Designing an antibody Fv against C. elegans vitellogenin-1

The target is a segment of vitellogenin-1 (vit-1), a yolk protein precursor from Caenorhabditis elegans. The site in question consists of β-strands bearing hydrophobic and charged side chains, bordered by loops rich in acidic residues and lysine.

Target sequence: SVCKVQKNQIRTFDDVLYNTPLTTCYSLIAKDCSEEPTFAVLSKKTEKNSEEMIIKVIRGEQEIVAQLQNEEIRVKVDGKKILSEDYSAHQIERLGESDIVIELPEGEVRFDGYTIKTQLPSYSRKNQLCGLCGNNDDESTNEFYTSDNTETKDIEEFHRSYLLKNEECE

Starting Fv: VH: EVQLVQSGAEVKKPGSSVKVSCKASGGTFSNYAISWVRQAPGQGLEWMGVIIPIFGTANYAQKFQGRVTITADESTSTAYMELSSLRSEDTAVYYCARGKYRGSWFDYWGQGTLVTVSS VL: NFMLTQPHSVSESPGKTVTISCTRSSGSIASYYVQWYQQRPGSAPTTVIYEDNQRPSGVPDRFSGSIDSSSNSASLTISGLKTEDEADYYCQSYDSSTHWVVFGGGTKLTVL

Folding the sequences together gives this model.
């Protein structure tokens, strides 16, 4: 199953397409919401009117932040900028100047500054996934559960429940 | 303005537990790393552990593994540190501190909570 | 695990320059950022240098930080010393193998 975030749209793990205008605040894209979480994927826009994004992947022992700068992907691991020759030591693969893959425990995240593709096995963490990518339960009719696990038909309420507002963004 | 406001001073007996709270006001800390740092009288700073609230799990310094539990409540923007099996050497000021990631510098510190362990 | 070693105390006169060292026992000092904290008696620490050599807003430019890979150390330099600089100073870095934050033992700065 693949969730794709691009051009203010999300196609969920369950193949539901909807508009979600991400902001300069981080939003929760996908997370292992089991009692022992193994990963979280967050994203925000670089600027209010840009399609360019910054991705944060929390993976057990590391926080990986990536963004496009000067047409080249720049990666920080636990806040420290790392060079492409060190990517493999952090389970990151460079596919091109602006295209990387970040390994997850049971999947991967591919990112090029404008598109986020989160790929998970179809059986992995079913009904325990949360975020804007949905719960990966192979049912498109129950996709919009807010962060407090309340079903909603309101896309804006759904999106707001995963938005991480703070003093440094809007 | 962002502030980290901690619970008040406590006096505890050896063998008991203490739970200190740290509430963010004027901001949130769900996507930040929240660390707990203690300082015994006349001593230096000692890191105890960290949580990233949106992720939900904590990492602990080996010295405190098994005795400390760090949790967070995203709905109230409050982190907690619970230290069990208290001993007199656990007498210290306990600080919470916020950073943007694990290992980052702390952009805000709580005011500190004095925990006194005496018989 | 690694340790960060600081001198126990340093002293210097107003207007002069002092340097406080922070030596890493194993692993490279340059692999992860070093932070410096100032703590006055009875107060919480405050950051004076982050990410090796950056100053938070409000910290005067007479505070500077540096890394010396050859001695495997970081340094905090305070020029134009003022009496209000009298405080304890702590360096801090990170252990990637354990994901732990490590503080130096602290340095008491006395301004005579």
């Amino acid at each position: 199953s693949v969730c794709k975030v691009q051009k203010n749209q999300i196609r969920t793990f369950d193949d539901v397409l909807y508009n979600t205008p991400l902001t300069t605040c981080y939003s929760l894209i996908a997370k292992d919401c089991s009692e022992e979480p193994t990963f979280a994927v967050l994203s925000k826009k670089t600027e209010k009117n840009s399609e360019e994004m910054i991705i944060k992947v929390i993976r057990g022992e590391q926080e990986i932040v990536a963004q496009l700068q000067n047409e080249e992907i720049r990666v920080k691991v636990d806040g420290k900028k790392i060079l492409s020759e060190d990517y493999s030591a952090h389970q990151i693969e460079r596919l091109g100047e602006s295209d990387i893959v970040i390994e997850l425990p049971e999947g991967e995240v591919r990112f090029d500054g404008y598109t986020i593709k989160t790929q998970l096995p179809s059986y992995s963490r079913k009904n325990q996934l949360c975020g804007l990518c949905g719960n990966n339960d192979d049912e498109s009719t129950n996709e919009f559960y807010t962060s407090d696990n309340t079903e909603t038909k309101d896309i804006e309420e759904f999106h707001r429940s995963y938005l991480l507002k703070n003093e440094e963004c809007e | 303005e962002v502030q980290l406001v901690q619970s008040g001073a406590e006096v505890k007996k050896p063998g008991s537990s203490v739970k200190v709270s740290c509430k963010a006001s004027g901001g949130t800390f769900s996507n930040y790393a929240i660390s707990w740092v203690r300082q015994a009288p006349g001593q230096g700073l000692e890191w105890m552990g960290v949580i990233i609230p949106i992720f939900g799990t904590a990492n602990y310094a080996q010295k405190f593994q098994g005795r400390v539990t760090i949790t967070a409540d995203e709905s109230t923007s409050t982190a907690y540190m619970e230290l069990s099996s208290l001993r007199s050497e656990d007498t210290a000021v306990y600080y919470c501190a916020r950073g943007k990631y694990r290992g980052s510098w702390f952009d805000y510190w709580g005011q500190g909570t004095l925990v006194t362990v005496s018989s | 695990n690694f340790m960060l070693t600081q001198p126990h105390s340093v002293s210097e006169s107003p207007g002069k320059t002092v340097t406080i060292s922070c030596t890493r026992s194993s692993g490279s000092i340059a692999s992860y950022y070093v932070q410096w904290y100032q703590q006055r008696p009875g107060s919480a620490p405050t950051t004076v240098i982050y990410e090796d050599n950056q100053r938070p807003s409000g910290v005067p430019d007479r505070f500077s930080g540096s890394i010396d890979s050859s001695s495997n150390s970081a340094s905090l330099t305070i020029s134009g010393l003022k009496t209000e600089d009298e405080a304890d100073y702590y360096c801090q870095s990170y252990d990637s193998s354990t994901h732990w934050v490590v503080f130096g033992g602290g340095t008491k700065l006395t301004v005579l």

All structures and binding effects here come from computation, so none should be taken as an experimental result. Numbering runs sequentially along each chain, without an antibody numbering scheme. Antibody residues are marked heavy or light, and unmarked residues belong to the target. Each mutant is made from the running best, initially the starting Fv, and compared with it.

1. Heavy N31→R with heavy W105→Y is predicted to be neutral. The changes put a positive charge in CDR-H1 and a smaller aromatic ring in CDR-H3. Neither the starting Fv nor the mutant can be placed reliably on the target, so there are no contacts to compare, and the start remains the running best.

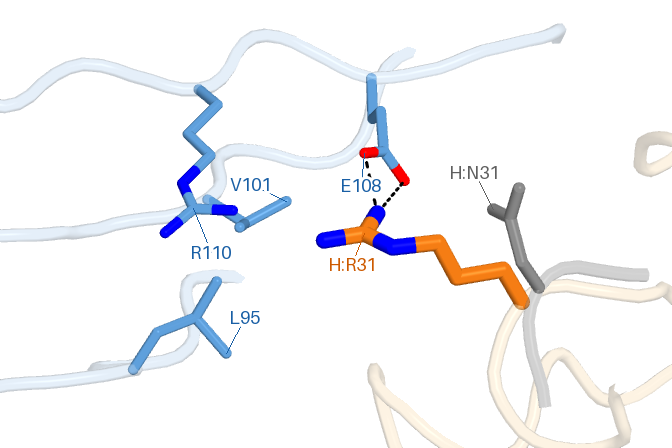
Heavy N31→R with the old binder laid onto the new pose, showing the old side chain in gray, the new one in orange and target L95, V101, E108 and R110 in blue. In every panel, a dashed line is a polar contact in that particular model; the text counts only contacts that most of the models share.

2. Heavy I52→M with heavy W105→Y leaves predicted binding just as poor. Methionine offers CDR-H2 a longer, more flexible hydrophobic side chain, but the antibody's position remains uncertain. Neither change is kept.

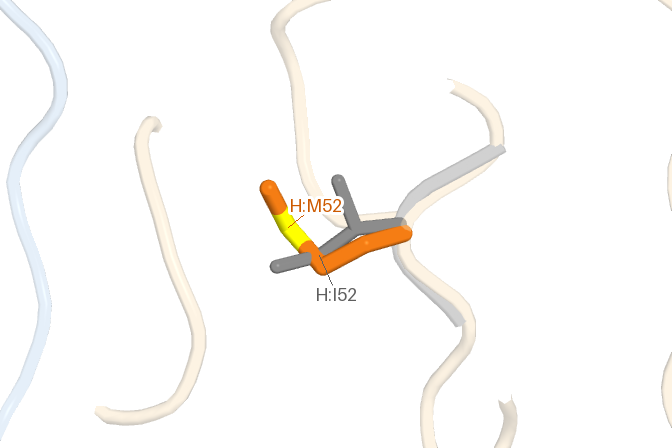
Heavy I52→M with the old binder laid onto the new pose, and no target residue near enough to draw.

3. Heavy I54→M with heavy W105→Y is neither favored nor disfavored by the calculation. Making the same hydrophobic swap further along CDR-H2 still yields no trustworthy complex, and the starting Fv stays.

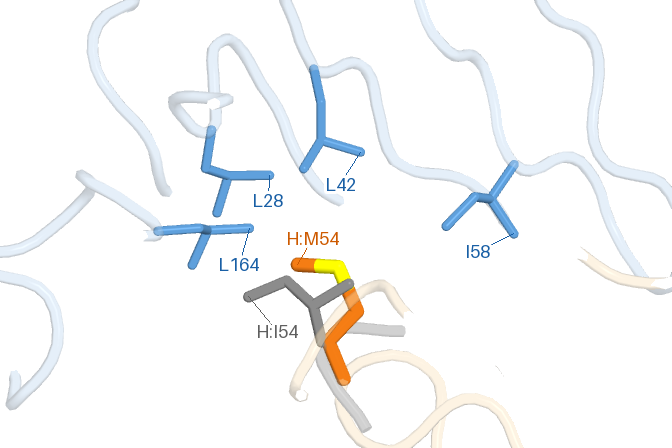
Heavy I54→M with target L28, L42, I58 and L164.

4. With heavy T28→P and light Y32→N, predicted affinity increases greatly. A credible pose emerges, in which heavy P28 in CDR-H1 rests against N166 and E168, while light N32 in CDR-L1 only grazes K80. Proline may stiffen its loop, and removing the bulky tyrosine may let the light chain approach, but this mutant cannot separate those effects. Both changes enter the running best.

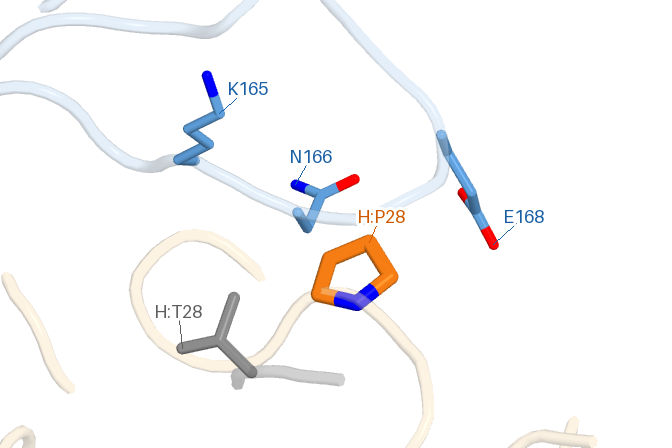
Heavy T28→P with target K165, N166 and E168.

5. Heavy P28→T, heavy T57→K and heavy W105→Y together leave predicted affinity about the same. The restored threonine touches N166 but not E168, which gains a hydrogen bond from heavy Y32. In CDR-H2, heavy K57 merely brushes P37, whose backbone heavy T57 hydrogen-bonds. Neither ring at heavy 105 has a lasting target contact, and light H99 loses its packing with Q62. The proline therefore seems dispensable in this combination. The running best is unchanged.

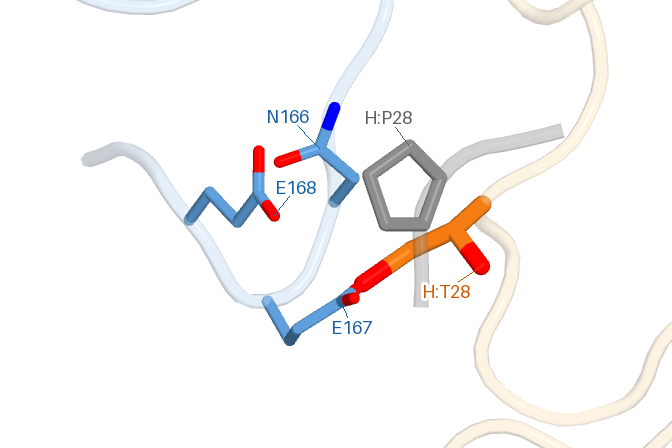
Heavy P28→T with target N166, E167 and E168.

6. Heavy N31→D with heavy I52→M is strongly disfavored by the calculation. Heavy D31 stays against L164 and exchanges a backbone hydrogen bond to K56 for a salt bridge. Heavy M52 keeps the isoleucine's contact with I58 but loses E63. Nearby, heavy I54 comes off L28 and L164, and heavy F55 trades T38 for A40. Disturbed CDR-H2 packing may outweigh the salt bridge and the new hydrogen bonds from heavy G26 to E167 and heavy Y101 to D78, though neither change can be blamed alone. The mutant is dropped.

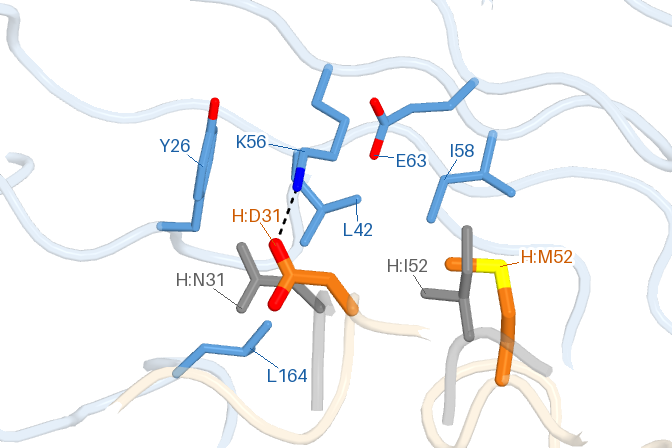
Heavy N31→D and heavy I52→M with target Y26, L42, K56, I58, E63 and L164.

7. For heavy V50→A, light Y33→W and light W100→Y, predicted binding is much weaker. Light W33 lies against K80, as the tyrosine does, and adds a hydrogen bond to the G79 backbone. Heavy 50 in CDR-H2 and light 100 in CDR-L3 make no consistent target contact before or after. Heavy F55, Y101 and R102 gain packing, but heavy I52 loses E63, heavy I54 loses L164 and heavy T57 loses its bond to P37. Resizing the aromatics may unsettle the loops, although the contacts give no clear explanation. The running best stands.

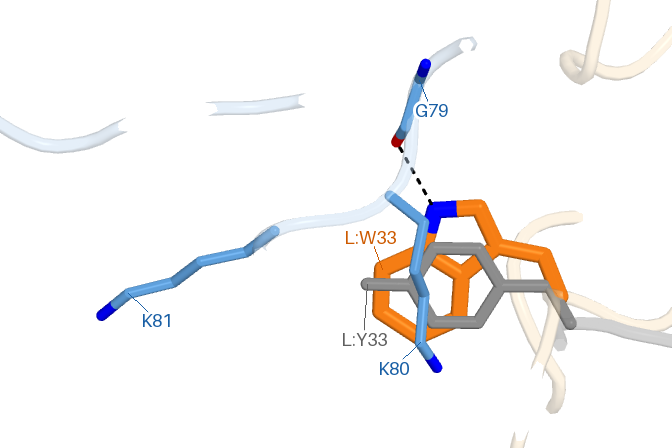
Light Y33→W with target G79, K80 and K81.

8. Heavy V50→A with heavy G99→S is predicted to be beneficial. Neither position engages the target steadily in either form, so the effect is probably indirect, perhaps through serine restricting the base of CDR-H3 or alanine making room for neighbors. Heavy F55 gains packing with G60, and heavy R102 with E63 and D78. Heavy I54 again loses L164, and heavy T57 its bond to P37, so those losses alone are unlikely to explain mutant 7. This becomes the running best.

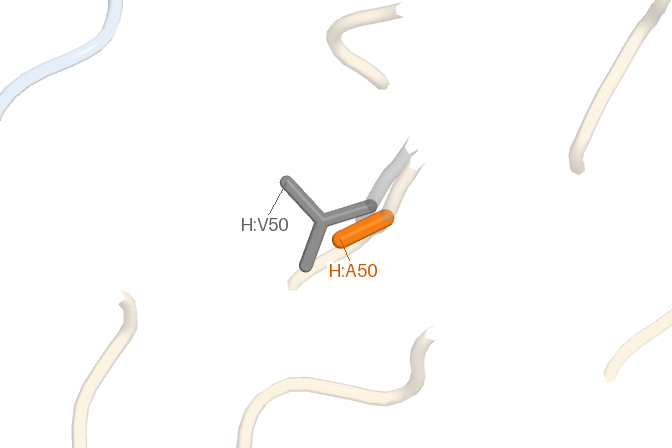
Heavy V50→A, with no target residue close enough to show.

9. Combining heavy P28→N, heavy N31→G, heavy R102→K and light N32→Q is predicted to be roughly neutral. Heavy N28 replaces the proline's contacts with packing against L164 and a backbone-to-backbone hydrogen bond with K165. Heavy G31 loses L164 but keeps the backbone bond to K56. In CDR-H3, heavy K102 preserves the arginine's hydrogen bonds with E61 and E63, while giving up its bond to G60 and its packing. Light Q32 still only skims K80. Lysine may suffice beside this acidic loop, or gains such as heavy Y32 bonding to N166 may offset the losses. Nothing is carried forward.

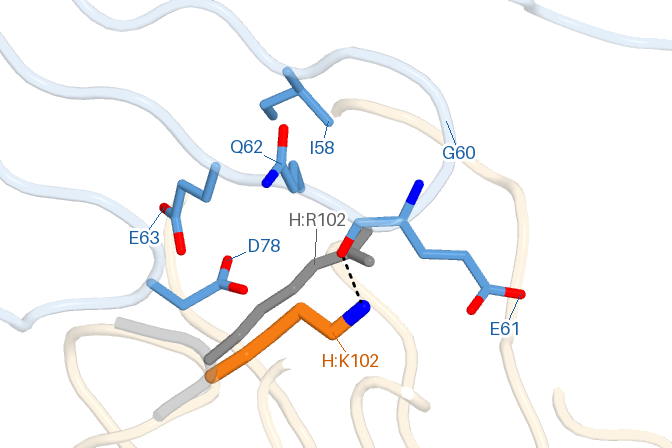
Heavy R102→K with target I58, G60, E61, Q62, E63 and D78.

10. With heavy N59→K, heavy R102→H, light A30→D and light N32→L, predicted affinity decreases sharply. The mutant has no dependable pose. In the running best, heavy N59 in CDR-H2 leans on E61, heavy R102 engages G60, E61, E63 and D78, and light A30 and N32 meet K80. Histidine is shorter than arginine and mostly uncharged, making it a plausible culprit among those acids, but any of the changes could contribute. All are discarded.

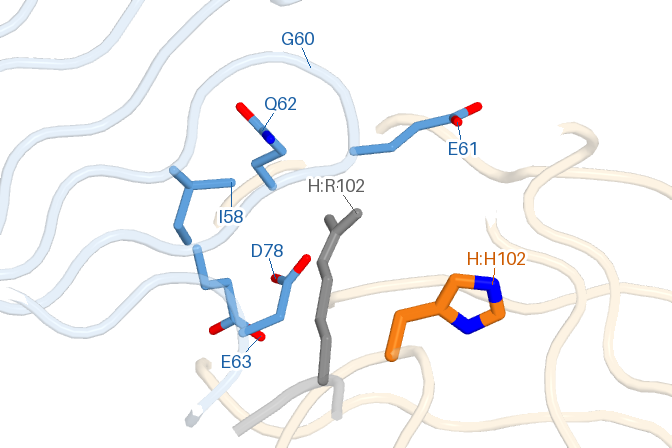
Heavy R102→H with target I58, G60, E61, Q62, E63 and D78.

11. Heavy N31→D, heavy A58→P, heavy W105→A, heavy Y108→I and light S97→N together make predicted binding stronger. This time heavy D31 forms the K56 salt bridge while keeping the backbone hydrogen bond, and it touches Y26 as well as L164. Heavy I54 regains L164, and heavy T57 bonds to the P37 backbone again. The other changed positions, in CDR-H2, CDR-H3 and CDR-L3, have no persistent target contact before or after, but may shape the loops. The charge pairing is an appealing explanation, although it is not isolated here. All five changes join the running best.

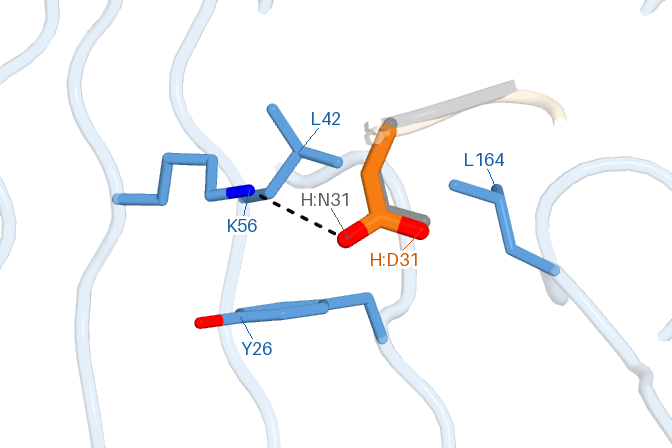
Heavy N31→D with target Y26, L42, K56 and L164.

12. Heavy I52→M with light N97→S is predicted to be slightly deleterious. Methionine retains I58 and also reaches E63, but heavy T57 loses its hydrogen bond to P37. Light 97 has no regular target partner either way. Taken with mutant 6, this hints that branched isoleucine supports CDR-H2 better in this pose, with a penalty that depends on the surrounding sequence. The mutant is not kept.

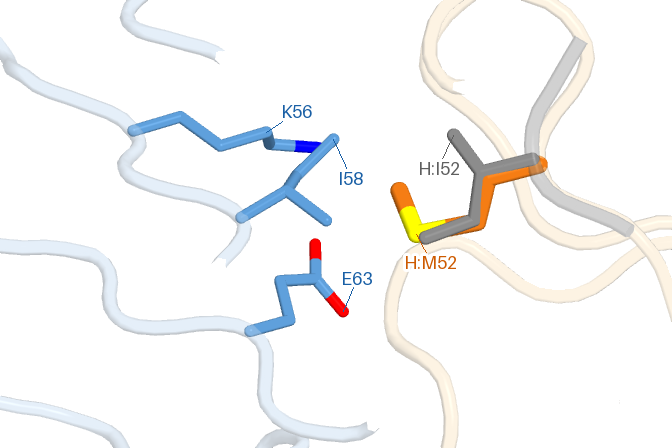
Heavy I52→M with target K56, I58 and E63.

13. Heavy S104→T with light N97→S has little effect on predicted affinity. Heavy S104 in CDR-H3 only brushes D78 and G79, whereas threonine, with its extra methyl group, settles against G79. Meanwhile heavy I54 loses L164, and light S31 loses its backbone hydrogen bond to K80. Light 97 still makes no steady contact. The gain and losses may cancel, and the running best stays.

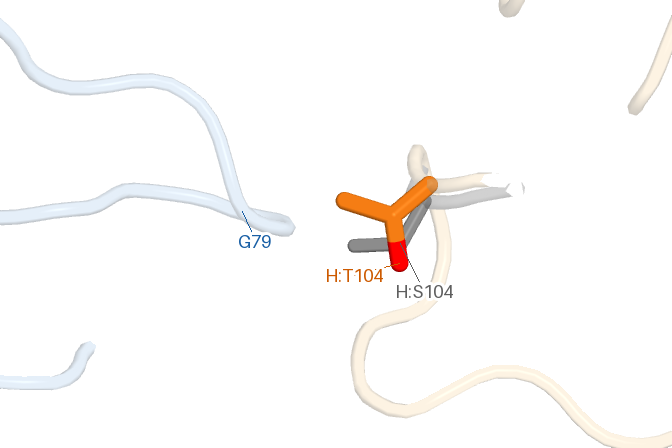
Heavy S104→T with target G79.

14. Heavy A50→S with light N97→S comes out about neutral in the calculation. Neither position holds a target contact before or after, and the bond from light S31 to K80 again disappears at little apparent cost. Heavy 50 seems to tolerate either small residue. Neither change is adopted.

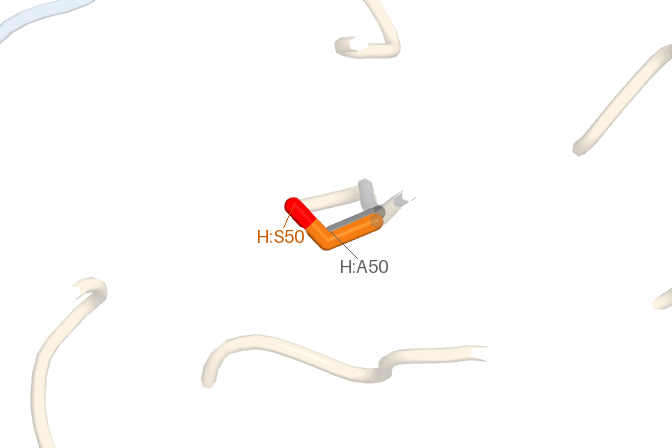
Heavy A50→S, with no target residue within drawing range.

The best design overall is mutant 11, which has a confidently modelled interface and much stronger predicted binding than the start. It carries heavy T28→P, N31→D, V50→A, A58→P, G99→S, W105→A and Y108→I, plus light Y32→N and S97→N.

Final Fv: VH: EVQLVQSGAEVKKPGSSVKVSCKASGGPFSDYAISWVRQAPGQGLEWMGAIIPIFGTPNYAQKFQGRVTITADESTSTAYMELSSLRSEDTAVYYCARSKYRGSAFDIWGQGTLVTVSS VL: NFMLTQPHSVSESPGKTVTISCTRSSGSIASNYVQWYQQRPGSAPTTVIYEDNQRPSGVPDRFSGSIDSSSNSASLTISGLKTEDEADYYCQSYDSNTHWVVFGGGTKLTVL

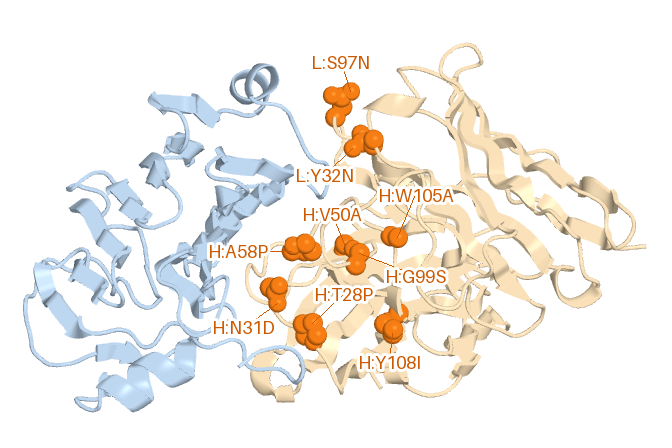
The final complex, with the target in pale blue, the antibody in pale orange and side chains that differ from the start as orange spheres.

Against this target, the predictions favor a hydrophobic CDR-H2 laid on the strands. Heavy I52 meets I58, heavy I54 covers L28, L42 and L164, and heavy F55 spans P37 to F39, I58 and G60, while the loop's backbone hydrogen-bonds to K31.

Around that patch, they favor complementary charge and hydrogen bonding. A long, positive side chain suits heavy 102 beside E61, E63 and D78. Aspartate suits heavy 31 opposite K56, apparently provided the neighboring packing survives, while heavy 28 accepts several residues. Tyrosines cover the loop from D78 to K80: heavy Y101 lies on G79 and nearby E63, V65 and K76, light Y94 bonds to D78, and light Y33 rests on K80. The favored designs also have a modest polar residue at light 32, a small one at heavy 50 and serine at heavy 99, although these touch the target little or not at all.

The calculations disfavor combinations containing methionine at heavy 52, histidine at heavy 102, or the paired aromatic swaps at light 33 and light 100, though none of these is tested alone. An added salt bridge or hydrogen bond does not guarantee higher predicted affinity, so check what happens to the packing around it.